A binder for this helix-turn-helix DNA binding protein from Bernalvirus faces a surface of mixed chemistry. Nonpolar side chains and exposed backbone lie among acidic and basic residues, so the binder must cover greasy patches without leaving polar groups stripped of water and short of partners.

The target sequence is: MHGRYGGSRLASMQTTARMTTTPGTPPAARLVVRRGEVEERKARAGIRTDEELARMAGLHPTQISRVLSGHCDPGTKFVAGILYVFGPDAFEALFDVVDDNADAA

The starting binder is a nanobody of 118 residues: QVQLVESGGGMVQPGGSLRLSCAASGFTVSSNIMSWVRRAPGKGPEWVSTIFWSGGLTNYADSVKGRFTISRDNAKNTLYLQMNSLKPEDTALYYCAAWASSSRSFHWGQGTQVTVSS

Backbone model:
Amino acid sequence: MHGRYGGSRLASMQTTARMTTTPGTPPAARLVVRRGEVEERKARAGIRTDEELARMAGLHPTQISRVLSGHCDPGTKFVAGILYVFGPDAFEALFDVVDDNADAA
Amino acid sequence: QVQLVESGGGMVQPGGSLRLSCAASGFTVSSNIMSWVRRAPGKGPEWVSTIFWSGGLTNYADSVKGRFTISRDNAKNTLYLQMNSLKPEDTALYYCAAWASSSRSFHWGQGTQVTVSS
């Protein structure tokens, strides 16, 4: 039975998955957008509407509206477009990674 | 640690030109959104112009469009505002502003005064 992540105790034969490793639910990771952070940057940059942001980001207005309202997850084109406007260093400020399969906590 | 220092202000007659500079330290201007904001006497802050980190995307307030040009020199880590066809209503204290890297804090300089009068 292998120990926790963070060690260097990886077996060359990947452990016998039959019994020994915690078989846990695989992560169901997805990106979510921090809408409040997007709105703050829009205001400070003089971007007054989501339609204006969409044009600057090379995105369709419908896509921006649906993602920012939380009805759709951001895809790769959305992320790239937003970072093109606000800069690559803004990723951690504008997006979260969540795991739909995480237990409590 | 983040510092923004504006310069280039002064007195000028209507129709004249000035170029403002904003020297930045503690972060890279090419990796950030940078803006010019002005405060006229007795008024609140007014957004003037923004340059986005990539590609030369720029945006301007309607009141300055066609007269002002925002730019930057990445090698000098400096933001500029070229102001042409100046009007008395452009009289204000001009600040540059930026987000400093990923800190989410918005930083302002002390400003540089522009006065347009006969």

Residues are numbered sequentially along each chain, not by an antibody scheme. Every structure and effect described here comes from comparing computed models, not from measurement.

At the start, the binder's CDR2 loop lays F52 against target A45, I47, M56 and V85, and W53 against target Y84, G87 and P88. Binder T50 and N59 hydrogen-bond to the target backbone at A45 and G46, respectively. In CDR3, W99 rests on target E40, R41 and R44. Each mutant is made from, and compared with, the best design so far, called the template.

The first mutant changes F to Y at position 106 and S to N at position 102, and is predicted to bind better. Both sit in CDR3. Y106 keeps a ring against target R44, while N102 brushes target E92 as well as D89. Elsewhere, binder S35 and S103 gain hydrogen bonds to target R44 and R41, which may outweigh a lost salt bridge between binder R104 and target E37. Neither mutation can be credited alone, and both enter the template.

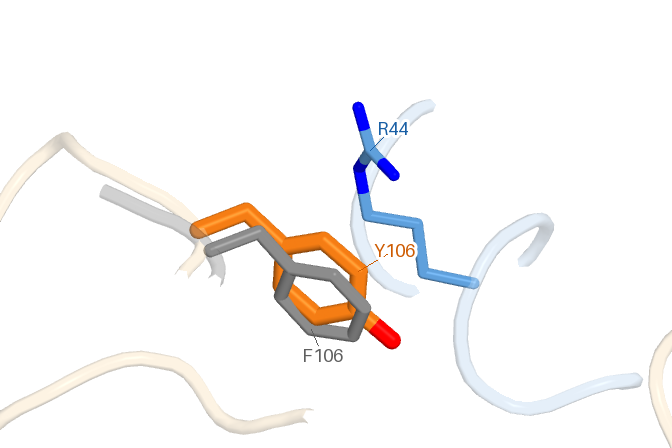
F to Y at position 106 beside target R44, with the old side chain gray, the new one orange and the target blue. The close-ups each come from a single predicted structure, whose polar contacts are dashed; the description keeps to bonds found in a majority of the models.

With S to K at position 31 and Y to F at position 106, modelled binding goes down. In CDR1, S31 grazes target P88 and D89, but lysine finds no steady partner despite the nearby acid. F106 still lies on target R44, and the return of binder R104's salt bridge does not rescue the pair.

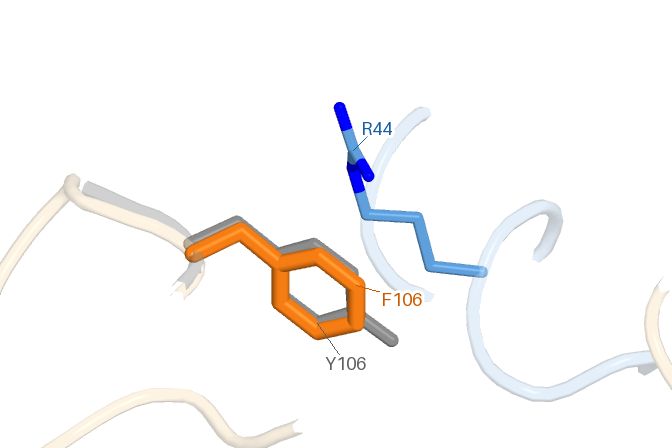
Y to F at position 106, next to target R44.

For L to F at position 57 with N to W at position 59, computed affinity declines. Both CDR2 rings press on target M56, and W59 also covers target A45 and I47 while hydrogen-bonding to backbone. However, the bond from N59 to target E52 disappears, as does the packing of binder W53 on target Y84. The added bulk may unsettle neighbouring contacts.

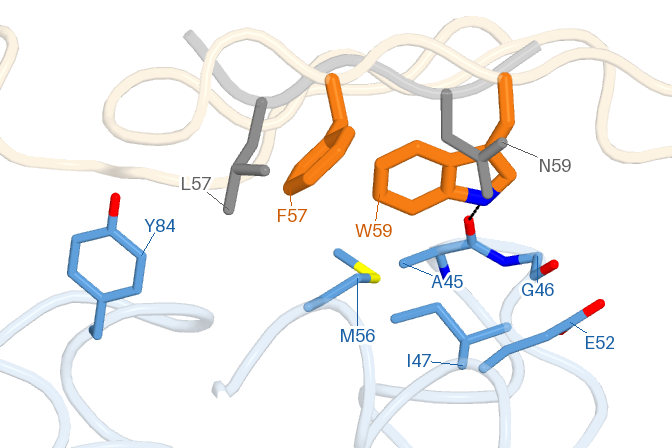
N to W at position 59 and L to F at position 57, with target A45, G46, I47, E52 and M56.

Changing S to T at both positions 31 and 54 is expected to leave binding about the same. T31 only skims the target around P88, and T54 in CDR2 leans on target Y84 as serine does. Binder W53 gains hydrogen bonds to the target backbone while N59 loses its bond to target E52, perhaps an even exchange. The template is kept.

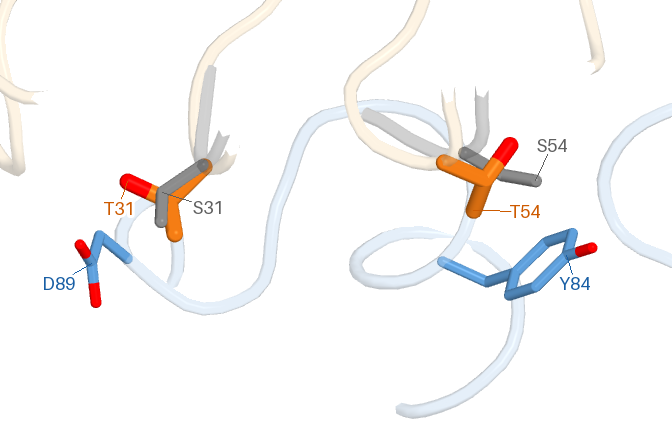
S to T at positions 54 and 31 near target Y84 and D89, with the old binder laid onto the new pose.

Mutating F to Y at position 52 and S to T at position 103 greatly weakens predicted binding. Y52 keeps the nonpolar partners of F52 and adds a hydrogen bond to the backbone of target A45. In CDR3, T103 loses the backbone bond that serine makes to target R41. That loss, or the cost of burying a hydroxyl in a greasy patch, could be responsible.

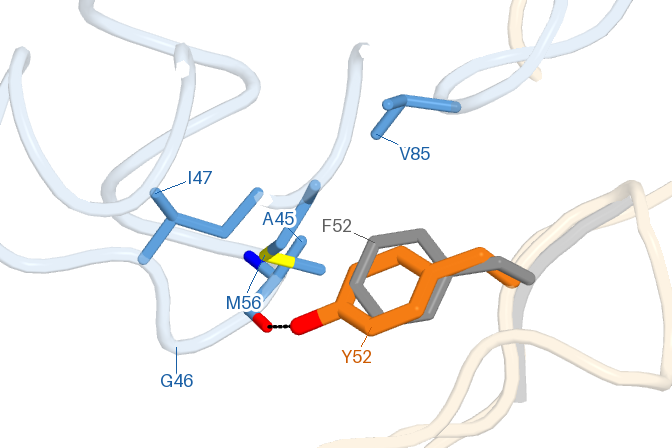
F to Y at position 52 among target A45, G46, I47, M56 and V85.

The mutant with L to W at position 57 and Y to M at position 106 is predicted to bind far worse. W57 spreads over target R55 and M56, where leucine only grazes M56, and methionine retains the contact with target R44. Binder S35 loses its bond to the backbone of that arginine, but other contacts form, so the size of the drop is not readily explained.

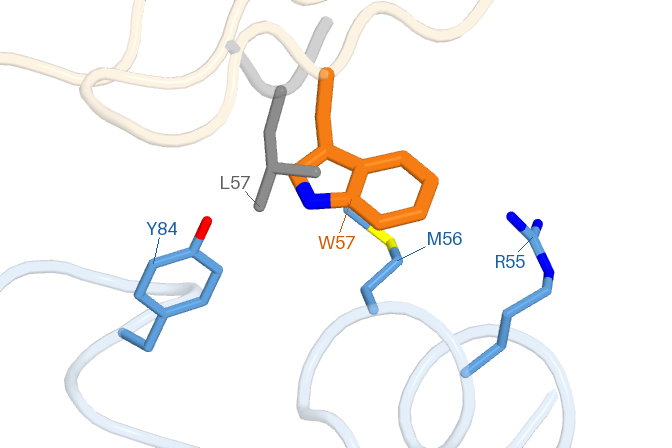
L to W at position 57, with target R55, M56 and Y84.

With L to S at position 57 and N to S at position 102, computed binding falls. Neither serine holds a steady contact, so light touches on target M56, D89 and E92 vanish, along with the backbone bond from binder S103 to target R41. Even peripheral side chains may help to seat their loops.

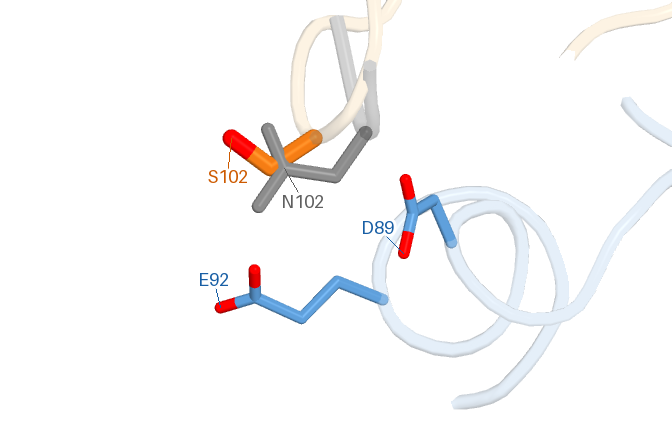
N to S at position 102, near target D89 and E92.

For F to V at position 52 with W to F at position 53, predicted affinity drops steeply. The mutant cannot be placed reliably on the target, so its contacts are unknown. Both mutations shrink side chains that cover the target's nonpolar surface in the template, and a plausible inference is that too little remains to anchor CDR2.

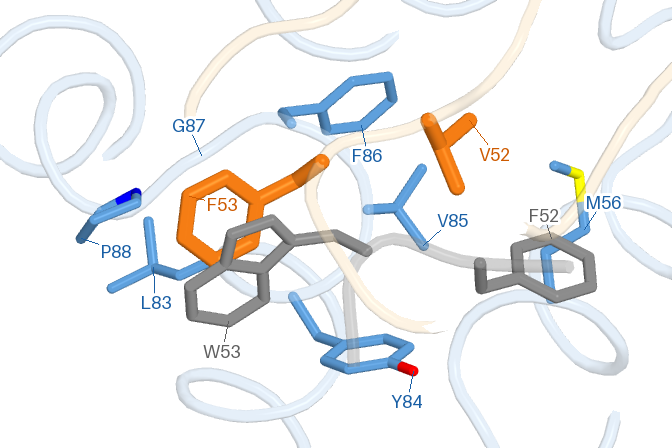
W to F at position 53 and F to V at position 52, with target M56 and L83 through P88.

Changing T to L at position 50 and R to Y at position 104 is expected to compromise binding severely. Again, no dependable arrangement emerges. Tyrosine removes a positive charge that sits near target R34, but leucine lacks the hydroxyl with which T50 can bond to the backbone of target A45. Crowding at that spot is also possible.

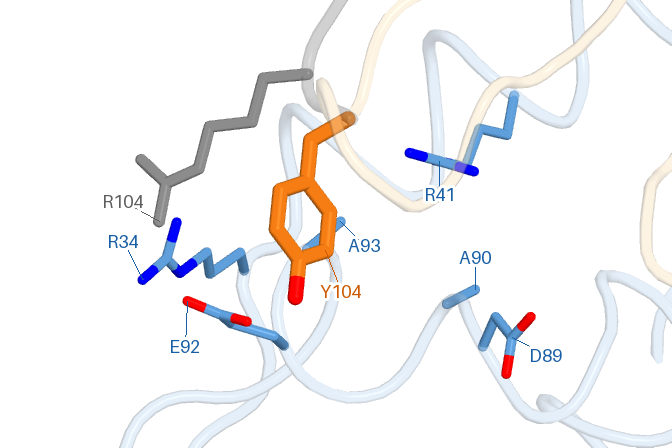
R to Y at position 104, with the mutant laid onto the template's pose near target R34, R41, D89 and E92.

Mutating L to I at position 57 and W to N at position 99 weakens modelled binding. Isoleucine stays at the fringe, much like leucine. The larger change is in CDR3, where W99 spans target E40, R41 and R44 but N99 meets only R41. A broad ring probably suits the long hydrocarbon stems of these charged residues better than a small amide does.

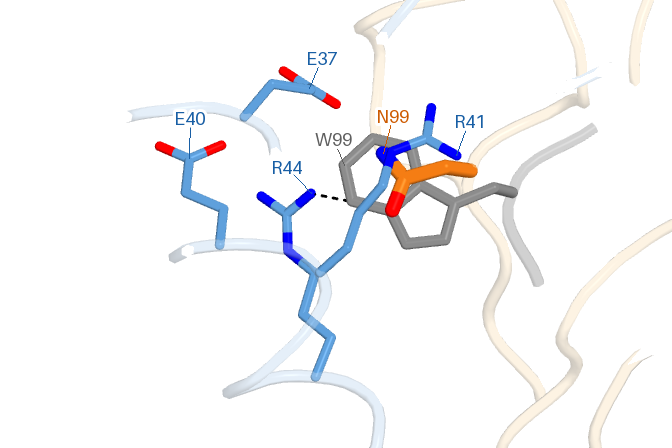
W to N at position 99, facing target E37, E40, R41 and R44.

The mutant with F to Y at position 52 and W to L at position 53 is predicted to bind much worse. Y52 again bonds to the backbone of target A45, but now loses target V85. L53 keeps target G87 while giving up Y84 and P88. Tyrosine at 52 has accompanied a large loss with two different partners, which casts suspicion on its hydroxyl.

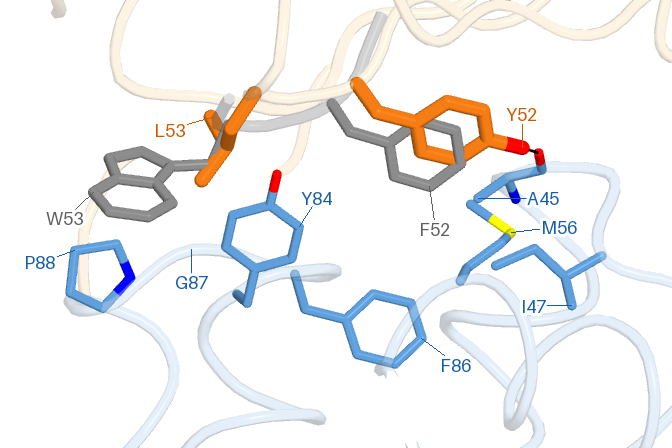
F to Y at position 52 and W to L at position 53, with target A45, I47, M56, Y84, G87 and P88.

With W to H at position 99 and R to W at position 104, computed binding goes down sharply. H99 keeps target R44 but loses E40 and R41, and the binder shifts. W104 both rests on and hydrogen-bonds to target E37, yet this apparently cannot offset the reduced coverage at 99 or the altered seating.

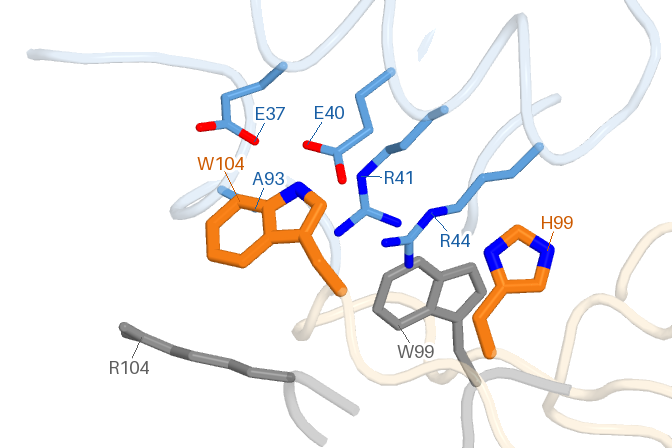
R to W at position 104 and W to H at position 99 near target E37, E40, R41 and R44, with the old binder laid onto the new pose.

For W to R at position 53 with Y to T at position 106, predicted affinity improves. R53 gives up packing on target Y84 and P88, keeps G87, and forms a salt bridge with target D89. T106 only brushes target R44. The binder resettles, bringing its L57 onto target V85, its W99 onto target A45, and its S101 backbone into a bond with target R41. The charge pair, the new seating or both may supply the gain. This mutant becomes the template.

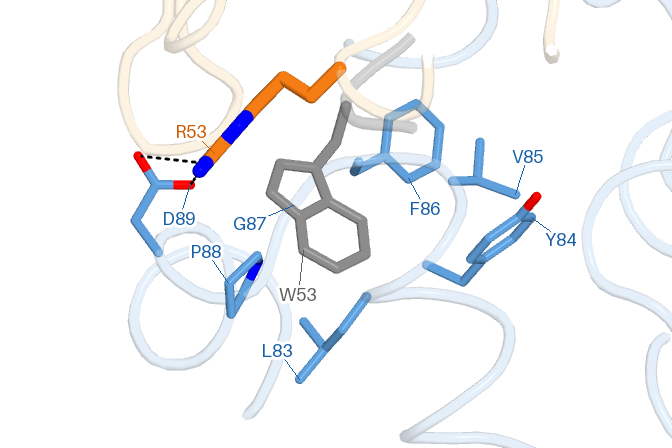
W to R at position 53, along target L83 through D89.

Changing S to F at position 54 and S to A at position 101 is expected to improve binding. F54 gives up serine's hydrogen bond to target Y84 but covers both Y84 and P88, while the backbone of binder G55 takes over bonding to that tyrosine. A101 loses a bond to the backbone of target F86 and contact with A90, but nestles against target R41 and F86 and keeps its backbone bond to R41. Added nonpolar contact seems to repay the lost hydroxyls. Both mutations join the template.

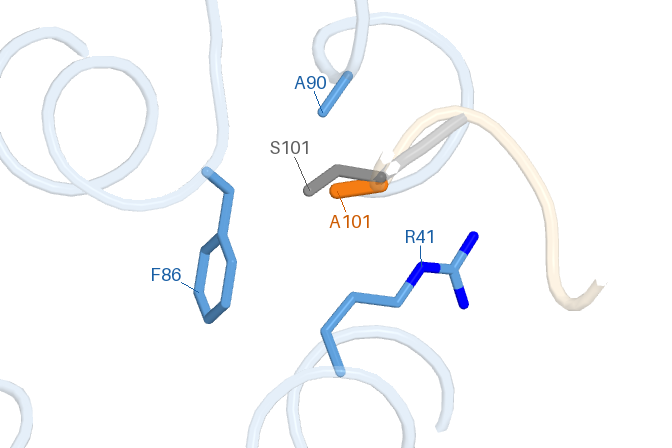
S to A at position 101, among target R41, F86 and A90.

Mutating G to P at position 55 and N to L at position 102 weakens predicted binding. L102 makes the same glancing contacts as asparagine. P55, however, loses the backbone bond to target Y84, and binder F54 slips off target P88. Proline has no backbone NH and restricts loop geometry, making it the likelier cause.

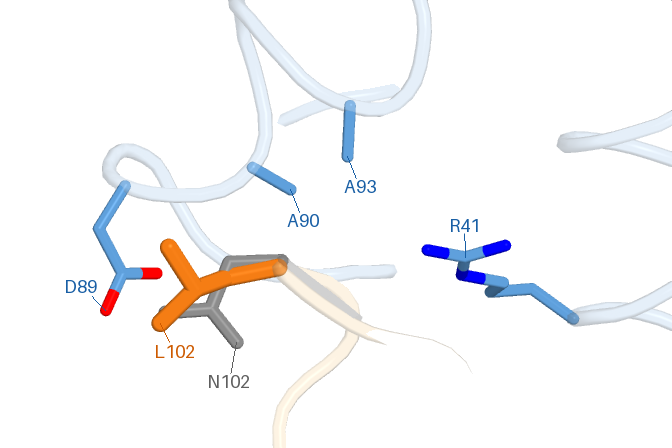
N to L at position 102, near target R41, D89, A90 and A93.

The mutant with F to I at position 52 and R to T at position 104 is predicted to bind far worse. I52 meets target Y84 and V85 but no longer reaches A45, I47 or M56, suggesting that hydrophobicity without the ring's shape is insufficient. In this template R104 pairs with target E37 and lies against E40, and threonine does neither. Either loss could matter.

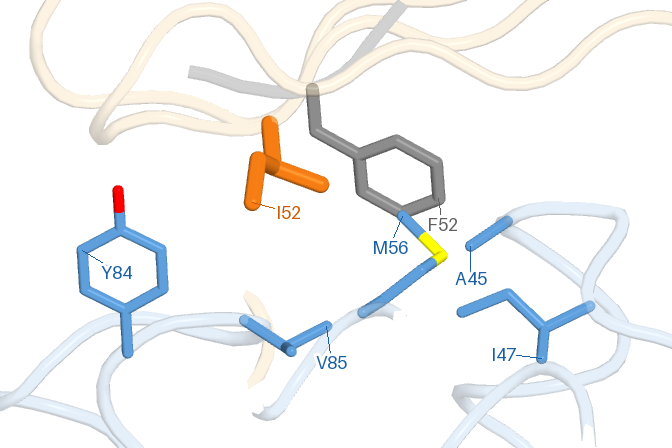
F to I at position 52, with target A45, I47, M56, Y84 and V85.

With R to H at position 53 and R to N at position 104, modelled binding goes down. H53 sits on target G87 and P88 without the salt bridge to D89, and N104 only skims target E37, R41 and R44. Backbone bonds from binder G55 and S105 also lapse. The shorter, largely neutral side chains appear to be poor substitutes for arginine opposite these acids.

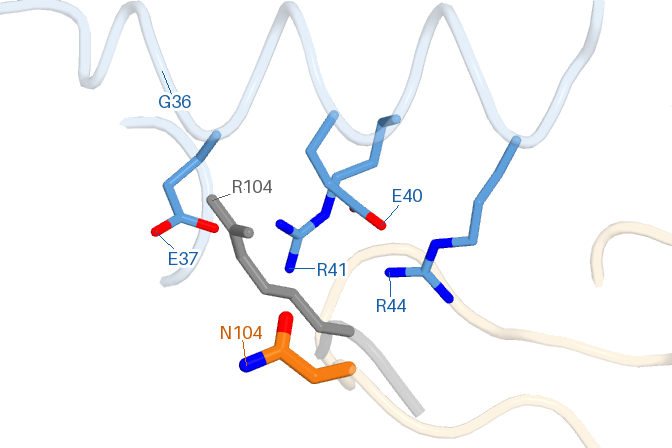
R to N at position 104, with target G36, E37, E40, R41 and R44.

The best design overall carries W to R at position 53, S to F at 54, S to A at 101, S to N at 102 and F to T at 106. It is predicted to bind far better than the starting nanobody, and its interface is modelled with confidence.

Its sequence is: QVQLVESGGGMVQPGGSLRLSCAASGFTVSSNIMSWVRRAPGKGPEWVSTIFRFGGLTNYADSVKGRFTISRDNAKNTLYLQMNSLKPEDTALYYCAAWAANSRSTHWGQGTQVTVSS

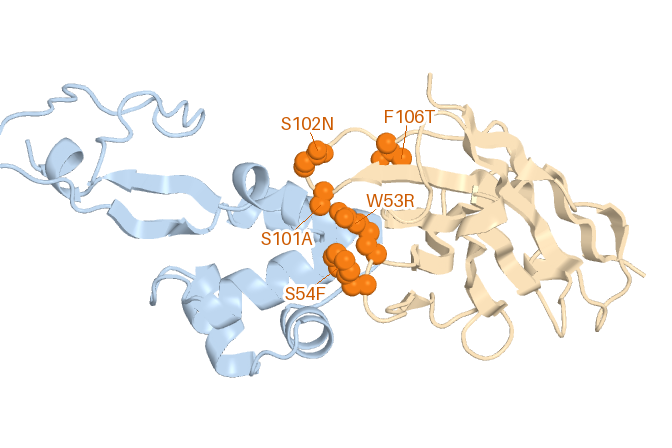
The whole final complex, with the target pale blue, the binder pale orange and side chains that differ from the start as orange spheres.

The predictions favor a binder with an aromatic centre, although paired mutations make each residue's share an inference. Phenylalanine at 52 fits target A45, I47, M56 and V85, and tryptophan at 99 covers target R41, R44 and A45. Every mutant that replaces either fares worse. Around them, the models favor phenylalanine at 54 on target Y84 and P88, leucine at 57 on target M56 and V85, and a small alanine at 101 against target R41 and F86.

The preferred polar contacts are arginines at 53 and 104, opposite target D89 and E37, and compact hydrogen-bonding side chains at 50 and 59 for the target's exposed backbone. In the final model, glycine at 55 offers its backbone to target Y84, while binder T106 and the backbones of S103 and S105 bond to target R44. The predictions argue against a hydroxyl or a smaller side chain at 52, a smaller residue at 99, proline at 55, and extra bulk at 50, 57 or 59, even where that bulk adds contacts.